Biochemist: Which surface does this antibody Fv cover on its target, a CENP-V/GFA domain-containing protein from leotiomyceta?

The target sequence is: MVLNGSCMCGKVKYQADADPAVKAMCHCQNCQKFSGSAFTTNFILPRSAFKLLSEKLGILGAPKHGEYTADSWFTYRAYFCGDCGSSLYGEPDSMPQMMSIKAGTLNNGAAQLTEGKIDAEAFVKRRVAYLKPIDGATQVEGMIQL

The starting Fv is: VH: QVQLQESGPGLVKPSETLSLTCTVSGFTEKIFFDHWVRQAPGKGLEWLGVIYSTGLPVYNTPFTSRLTISVDTSKNQFSLKLSSVTAADTAVYYCARAGLVPEEHWGQGTLVTVSS VL: EIVLTQSPDFQSVTPKEKVTITCRASQSIGRILHWYQQKPDQSPKLLIKHASELMSGIPSRFSGSGSGTDFTLTINSLEAEDAATYYCQQTYEQPFTFGQGTKLEIK

Predicted complex (target, then binder):
Amino acid sequence: MVLNGSCMCGKVKYQADADPAVKAMCHCQNCQKFSGSAFTTNFILPRSAFKLLSEKLGILGAPKHGEYTADSWFTYRAYFCGDCGSSLYGEPDSMPQMMSIKAGTLNNGAAQLTEGKIDAEAFVKRRVAYLKPIDGATQVEGMIQL
Amino acid sequence: QVQLQESGPGLVKPSETLSLTCTVSGFTEKIFFDHWVRQAPGKGLEWLGVIYSTGLPVYNTPFTSRLTISVDTSKNQFSLKLSSVTAADTAVYYCARAGLVPEEHWGQGTLVTVSS
Amino acid sequence: EIVLTQSPDFQSVTPKEKVTITCRASQSIGRILHWYQQKPDQSPKLLIKHASELMSGIPSRFSGSGSGTDFTLTINSLEAEDAATYYCQQTYEQPFTFGQGTKLEIK
């Protein structure tokens, strides 16, 4: 399965040639701040399947990144579009063989989010009170490890 | 409680396909990662590959042309097929499963001998 | 591929003594290094995850340390049941690799 994603303005594009190993919501504080929301939704898949599409289409589109120490004491590199601010994907040092795609940036993101099952929720003690646990999703107290 | 059991022929002829199955019992998580690891007699551990419960495999580089790992979630089994075997493939083969809760479970291992 | 080199290959040790086993990675792997114990005719058993995280049910005499390229497994006050071969493993990048092993015997 090939997944295609981009930022809101279209300048940064990526492709992943694999189904996600895990689809997860993360409720940690850093994910709340990173998204400006209650959680992030992540498609976690091998780095070897991920590629950043180049400027070969005449678009200057390397993403920018920031680093922060997650609640788990591992470094996380969060990638975003410098022009439009879209949060695109991250590199978790806790599982450096994997990439974490922000599911909302997939080109068919609404269909992927509507039809897809969430496999797990991470940092569930931080789930905000207006949300209920997702039926069938594994409830994890800390970070997901692969 | 959680148990893994390798099964398959203990003797395989050169150039044939080595085929093993790991049967898992007592494991209740829906998301899991299944590994095959082997150990040649008197040697160290060698990681062969992993398959995620979604069916996605990742193989160790030297084995990409010969190795197939598959999972059957309805039977709670996963398998290994290694084609074109030689004496160098003689080893104890271990299956292992891990889930999102950080515990891992290993089978007892099975010796496979490649001999004419 | 990341090569893990353990030292020593073999060590004969008196009970109650402190044992140190080292693992050196061919490149920086952060803290993504794990320690396994394998007794004769048994499958490997995970002792320590992420360099220093002791797994549930593992005696407190086992500890791990290190980051980057240099890692250490320590057994304080060795017990007879600790005779085994010890392996480090990295899962920083695929393919995952193991060190060559350190065989520990009781005098």

Structural biologist: It covers a patch of strands and loops, including Ala21, Pro46, Phe74, Pro96 to Met98, Asp119 and the C-terminal tail. Target residues have no prefix, while H: and L: mark the binder's heavy and light chains, each numbered sequentially. However believable they seem, all the structures and binding effects here are computed, not measured.

Biochemist: Call the best design so far the template, beginning with this Fv. What happens with L:p.His50Arg and L:p.Tyr92His together?

Structural biologist: L:His50 rests against Phe74, and L:Tyr92 against Pro96. The pair is predicted to be tolerated, with no gain, so the template stays. The new side chains cannot be placed reliably, which leaves the reason open.

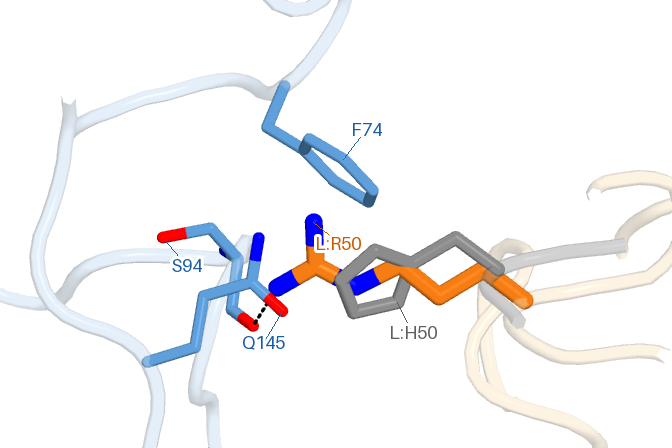
The L:p.His50Arg swap, with the old side chain gray, the new one orange, and target residues Phe74, Ser94 and Gln145 blue. Each close-up shows one of several predicted models, with close polar atoms joined by dashes; the text follows the consensus of the predictions, so the two can differ.

Biochemist: What about L:p.Arg31Ile in CDR-L1?

Structural biologist: L:Arg31 also lies against Phe74. Predicted affinity is lower, and arginine stays. There is no dependable model of this complex, but a short, branched isoleucine may lack the reach to cover that aromatic ring.

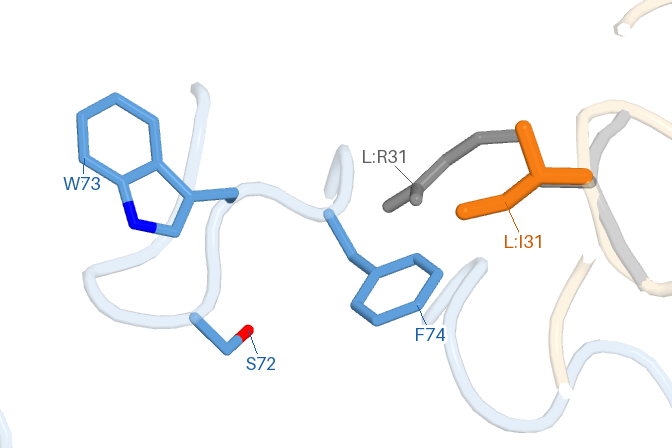
L:p.Arg31Ile with target residues Ser72, Trp73 and Phe74.

Biochemist: And H:p.Tyr52Val with H:p.Val58Ile, both in CDR-H2?

Structural biologist: H:Tyr52 contacts Ala21 and Met98, while H:Val58 has no consistent partner. Predicted affinity is essentially unchanged, so neither swap is kept. H:Val52 retains Ala21 but loses Met98, which H:Ile58 just grazes. Elsewhere, L:Ile32 and L:His50 gain Trp73, L:Arg31 and L:Ile32 lose Phe74, and H:Leu56 loses Ala18. The gains and losses may cancel.

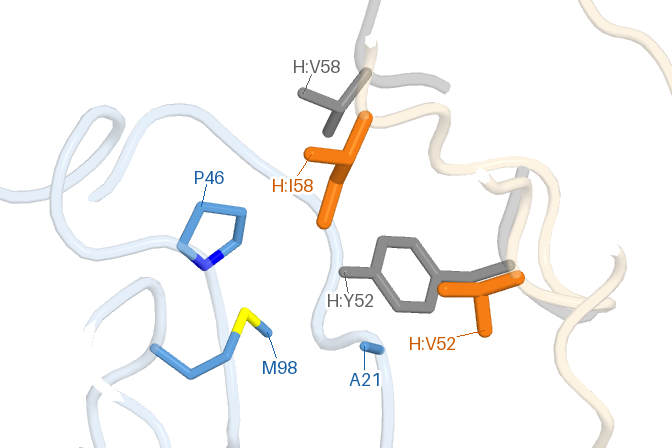
H:p.Tyr52Val and H:p.Val58Ile with target residues Ala21, Pro46 and Met98.

Biochemist: How does H:p.Tyr52Phe fare alongside L:p.Ile32Gln?

Structural biologist: The tyrosine again starts on Ala21 and Met98, and L:Ile32, in CDR-L1, nestles among Phe74, Ser94 and Pro96. This combination is predicted to be damaging and is dropped. Its binding geometry is uncertain. A polar amide may suit the Phe74 and Pro96 rings poorly, but the tyrosine's hydroxyl goes too, so neither swap alone takes the blame.

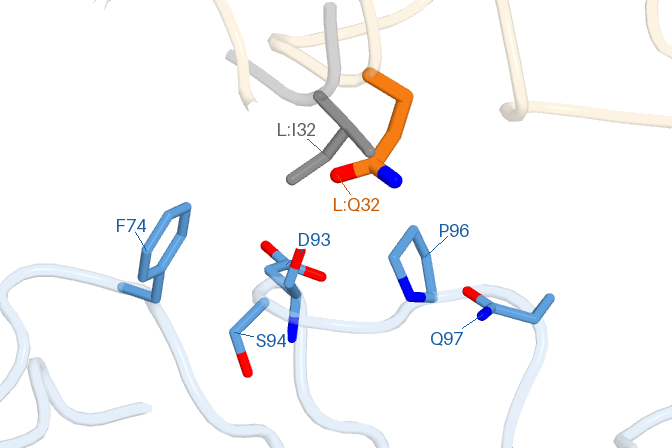
L:p.Ile32Gln, laid onto the earlier design's pose, with target residues including Phe74, Ser94 and Pro96.

Biochemist: What does L:p.Phe96Ile do in CDR-L3?

Structural biologist: L:Phe96 leans on Gln97. The design has lower predicted affinity, so the template keeps phenylalanine. With no trustworthy pose, I can only suggest that a flat ring covers the glutamine better than a smaller, branched side chain.

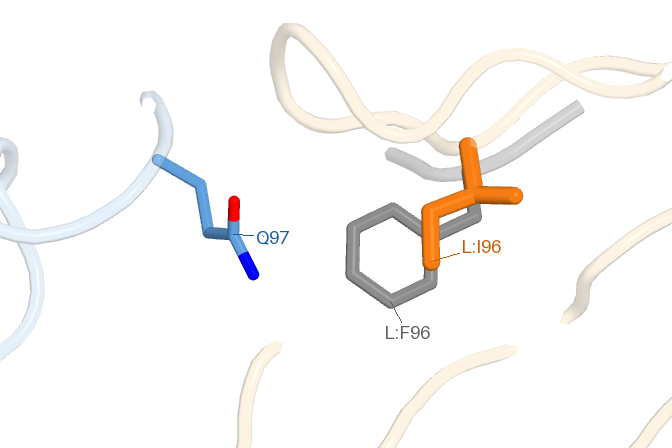
L:p.Phe96Ile with target residue Gln97.

Biochemist: Over in CDR-H3, what about H:p.Pro102Leu?

Structural biologist: H:Pro102 only brushes Gln145. The swap is predicted to be advantageous, and this design becomes the template. Leucine makes no persistent target contact here, so contacts do not explain the gain. Removing proline's backbone constraint might let the loop settle differently.

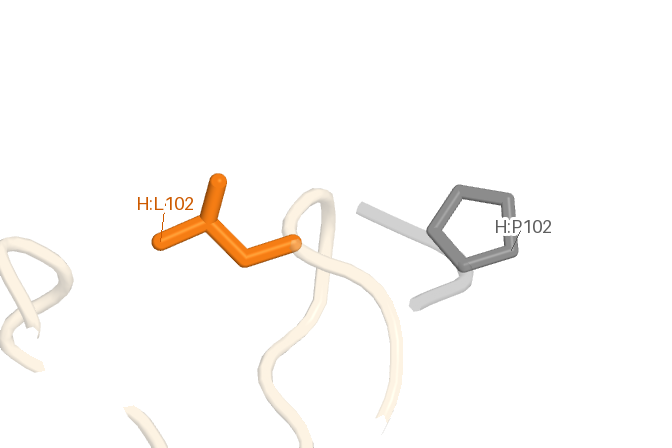
H:p.Pro102Leu, with the old binder laid onto the new pose and no target residue near enough to draw.

Biochemist: And H:p.Ile31Val in CDR-H1?

Structural biologist: H:Ile31 sits against Asp119. Predicted affinity is higher, so valine joins H:Leu102 in the template. It keeps the Asp119 contact, while H:Thr54 gains a hydrogen bond to the Pro20 backbone. Trimming one carbon may let the neighbouring loop seat more closely.

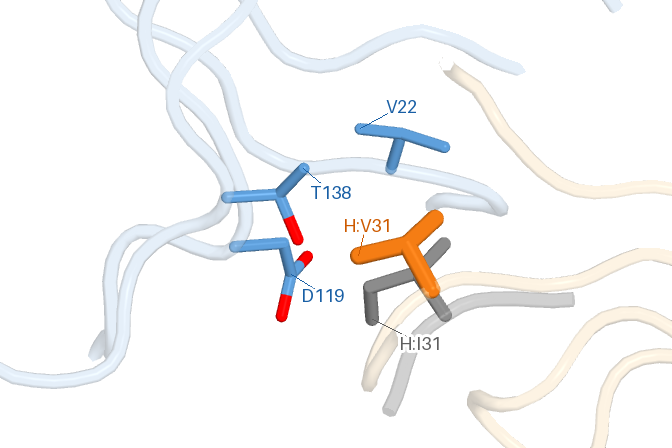
H:p.Ile31Val with target residues Val22, Asp119 and Thr138.

Biochemist: What comes of reversing a CDR-H3 charge with H:p.Glu103Arg?

Structural biologist: H:Glu103 has no regular contact with the target. The reversal is predicted to be tolerated, leaving the template as it is. Arginine finds no partner either, probably explaining why the charge matters little.

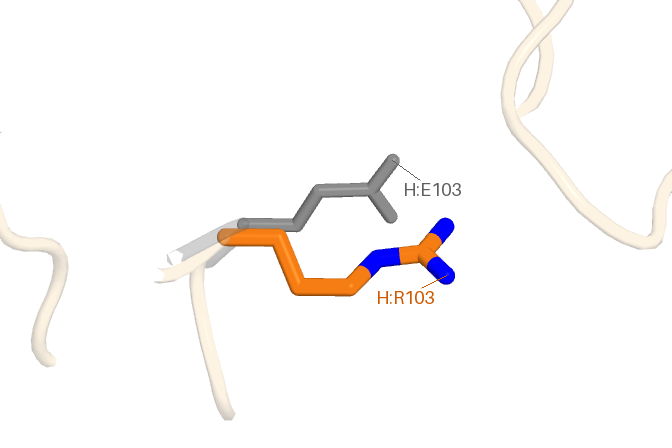
H:p.Glu103Arg, with no target residue near enough to draw.

Biochemist: How about H:p.Thr54Ser in CDR-H2?

Structural biologist: H:Thr54 touches Ala21 and makes that hydrogen bond to Pro20. Serine gives higher predicted affinity and is carried forward. It still meets Ala21, although the hydrogen bond is not evident in this comparison. The contacts offer no clear explanation; perhaps losing a methyl group eases a tight fit.

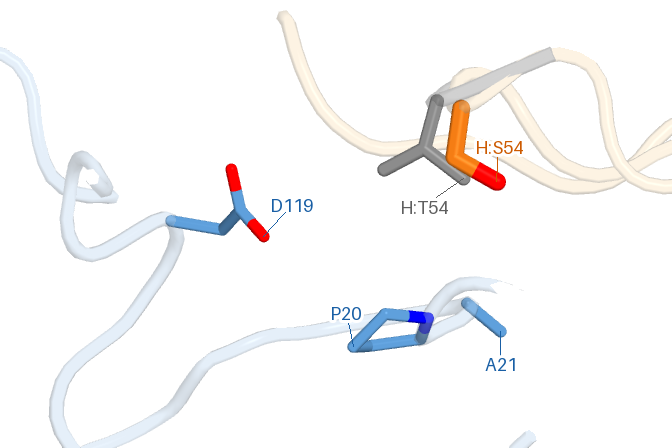
H:p.Thr54Ser with target residues Pro20, Ala21 and Asp119.

Biochemist: What happens when H:p.Phe33Gln comes with L:p.Gln94Phe?

Structural biologist: H:Phe33, in CDR-H1, contacts Leu146, and L:Gln94, in CDR-L3, contacts Gln97. Together the swaps are predicted to be advantageous, and both enter the template. L:Phe94 spans Pro46, Gln97 and Met98, whereas H:Gln33 only skims Gln145 and Leu146. H:Leu100 gains a backbone-to-backbone hydrogen bond with Gln145, which H:Leu102 now touches too. The new ring may bury a hydrophobic patch while the glutamine makes room for the target's tail, but their contributions cannot be separated.

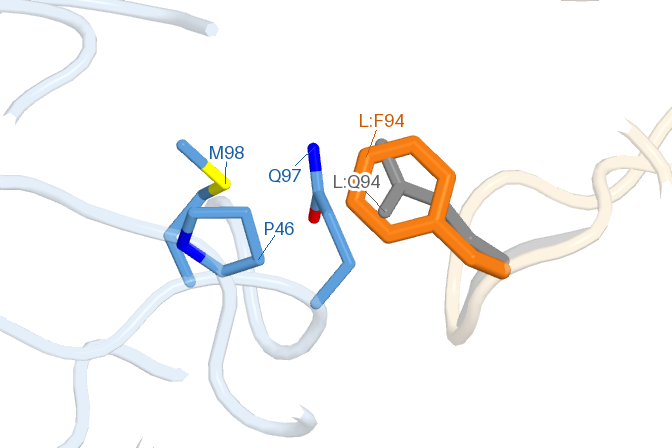
L:p.Gln94Phe with target residues Pro46, Gln97 and Met98.

Biochemist: Back in CDR-H1, what about H:p.Val31Ala?

Structural biologist: H:Val31 rests on Asp119. Predicted affinity stays about level, and valine remains. Alanine makes only glancing contact with Asp119 and Thr138, and L:Arg31 loses a contact it has with Trp73 in the template. Extensive packing against Asp119 therefore seems unnecessary.

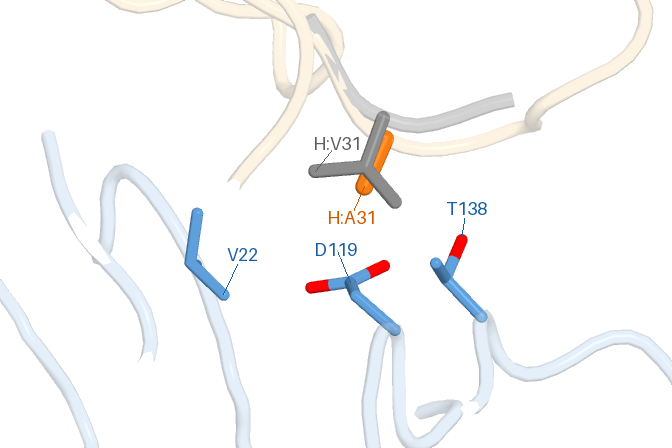
H:p.Val31Ala with target residues Val22, Asp119 and Thr138.

Biochemist: And H:p.Leu56Asp in CDR-H2?

Structural biologist: In the template, H:Leu56 lies across Ala21 and Pro46. The swap is predicted to be severely damaging and is discarded. Aspartate contacts Ala18 instead, with H:Val58 taking up Pro46. H:Ser54 loses Ala21, and Gln145 loses both its hydrogen bond with H:Leu100 and its contact with H:Leu102. A charge is costly to bury on a nonpolar patch, and avoiding that burial probably shifts the heavy chain enough to disturb CDR-H3.

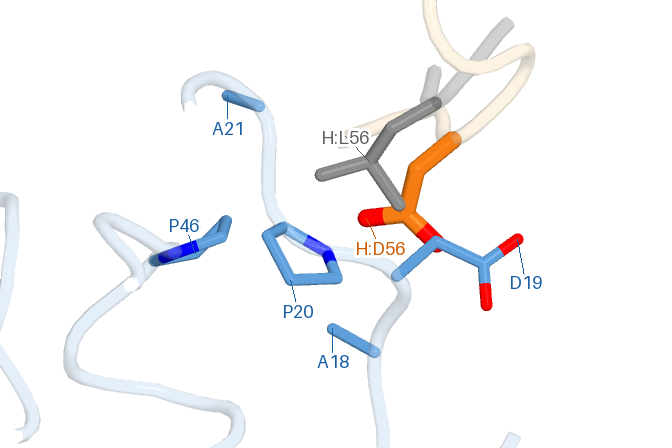
H:p.Leu56Asp with target residues including Ala18, Ala21 and Pro46.

Biochemist: What does L:p.Glu53Thr do in CDR-L2?

Structural biologist: L:Glu53 just reaches Trp73 and Phe74. Threonine is predicted to be tolerated without benefit, so it is not adopted. It has no lasting target contact, suggesting that those marginal contacts contribute little.

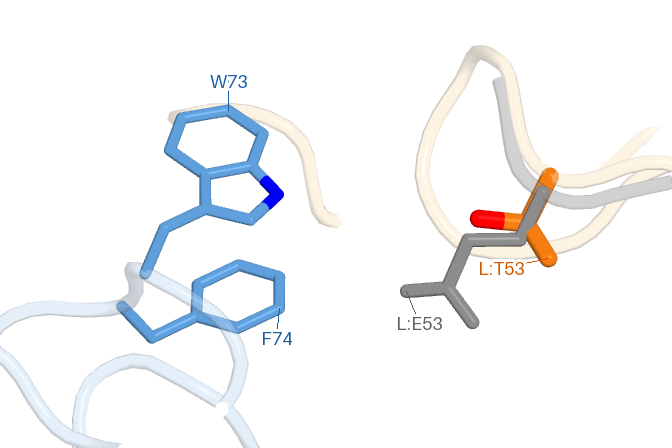
L:p.Glu53Thr with target residues Trp73 and Phe74.

Biochemist: How does H:p.Leu100Thr fare in CDR-H3?

Structural biologist: H:Leu100 meets Thr138, Val140 and Ile144, besides hydrogen bonding to Gln145. There is no appreciable change in predicted affinity, and leucine stays. Threonine gives up Thr138 and Val140 but preserves Ile144 and the backbone bond, which may be the interactions that count.

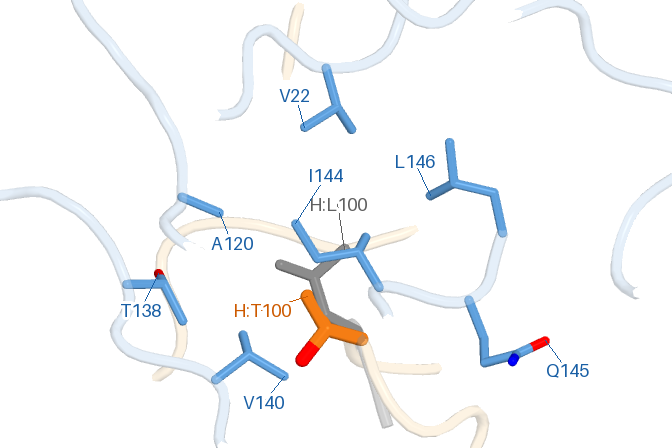
H:p.Leu100Thr with target residues including Thr138, Val140, Ile144 and Gln145.

Biochemist: Which design ranks highest overall?

Structural biologist: The one combining H:p.Pro102Leu, H:p.Ile31Val, H:p.Thr54Ser, H:p.Phe33Gln and L:p.Gln94Phe. Its predicted affinity is far higher than that of the starting Fv.

Its sequence is: VH: QVQLQESGPGLVKPSETLSLTCTVSGFTEKVFQDHWVRQAPGKGLEWLGVIYSSGLPVYNTPFTSRLTISVDTSKNQFSLKLSSVTAADTAVYYCARAGLVLEEHWGQGTLVTVSS VL: EIVLTQSPDFQSVTPKEKVTITCRASQSIGRILHWYQQKPDQSPKLLIKHASELMSGIPSRFSGSGSGTDFTLTINSLEAEDAATYYCQQTYEFPFTFGQGTKLEIK

The interface is modelled with confidence. In this model H:Ser54 does hydrogen bond to the Pro20 backbone, L:Arg31 bonds to the Trp73 backbone, and L:Tyr92 pairs backbone to backbone with Gln97.

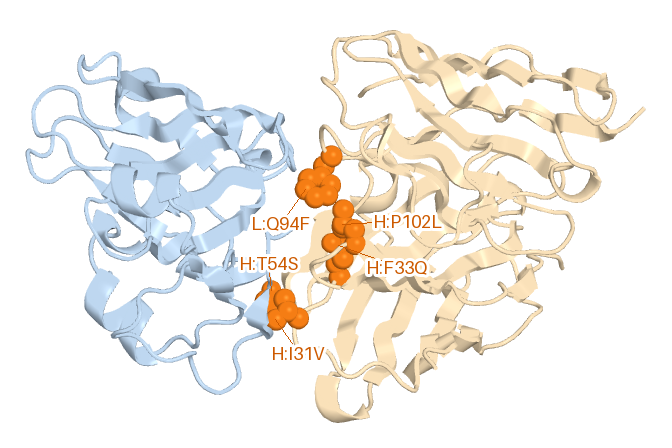
The whole final complex, with the target pale blue, the binder pale orange, and side chains that differ from the start as orange spheres.

Biochemist: So what does this target want from a binder?

Structural biologist: The predictions favor hydrophobic cover for its nonpolar patches, supported by hydrogen bonds to its backbone. On the light chain, that means aromatic rings at L:Phe94 and L:Phe96 around Gln97, a long L:Arg31 over Trp73 and Phe74, and a nonpolar L:Ile32 by Pro96. The evidence for L:Phe94 and L:Ile32, as for H:Gln33, comes only from paired swaps.

On the heavy chain, they favor hydrophobic H:Leu56 over Ala21 and Pro46, small side chains such as H:Val31 and H:Ser54, and H:Leu102 rather than proline. H:Leu100 holds the target's tail through a backbone bond, and threonine serves about as well. Peripheral H:Glu103 and L:Glu53 appear permissive. The predictions argue against isoleucine in place of L:Arg31 or L:Phe96, and most strongly against an acidic side chain in place of H:Leu56.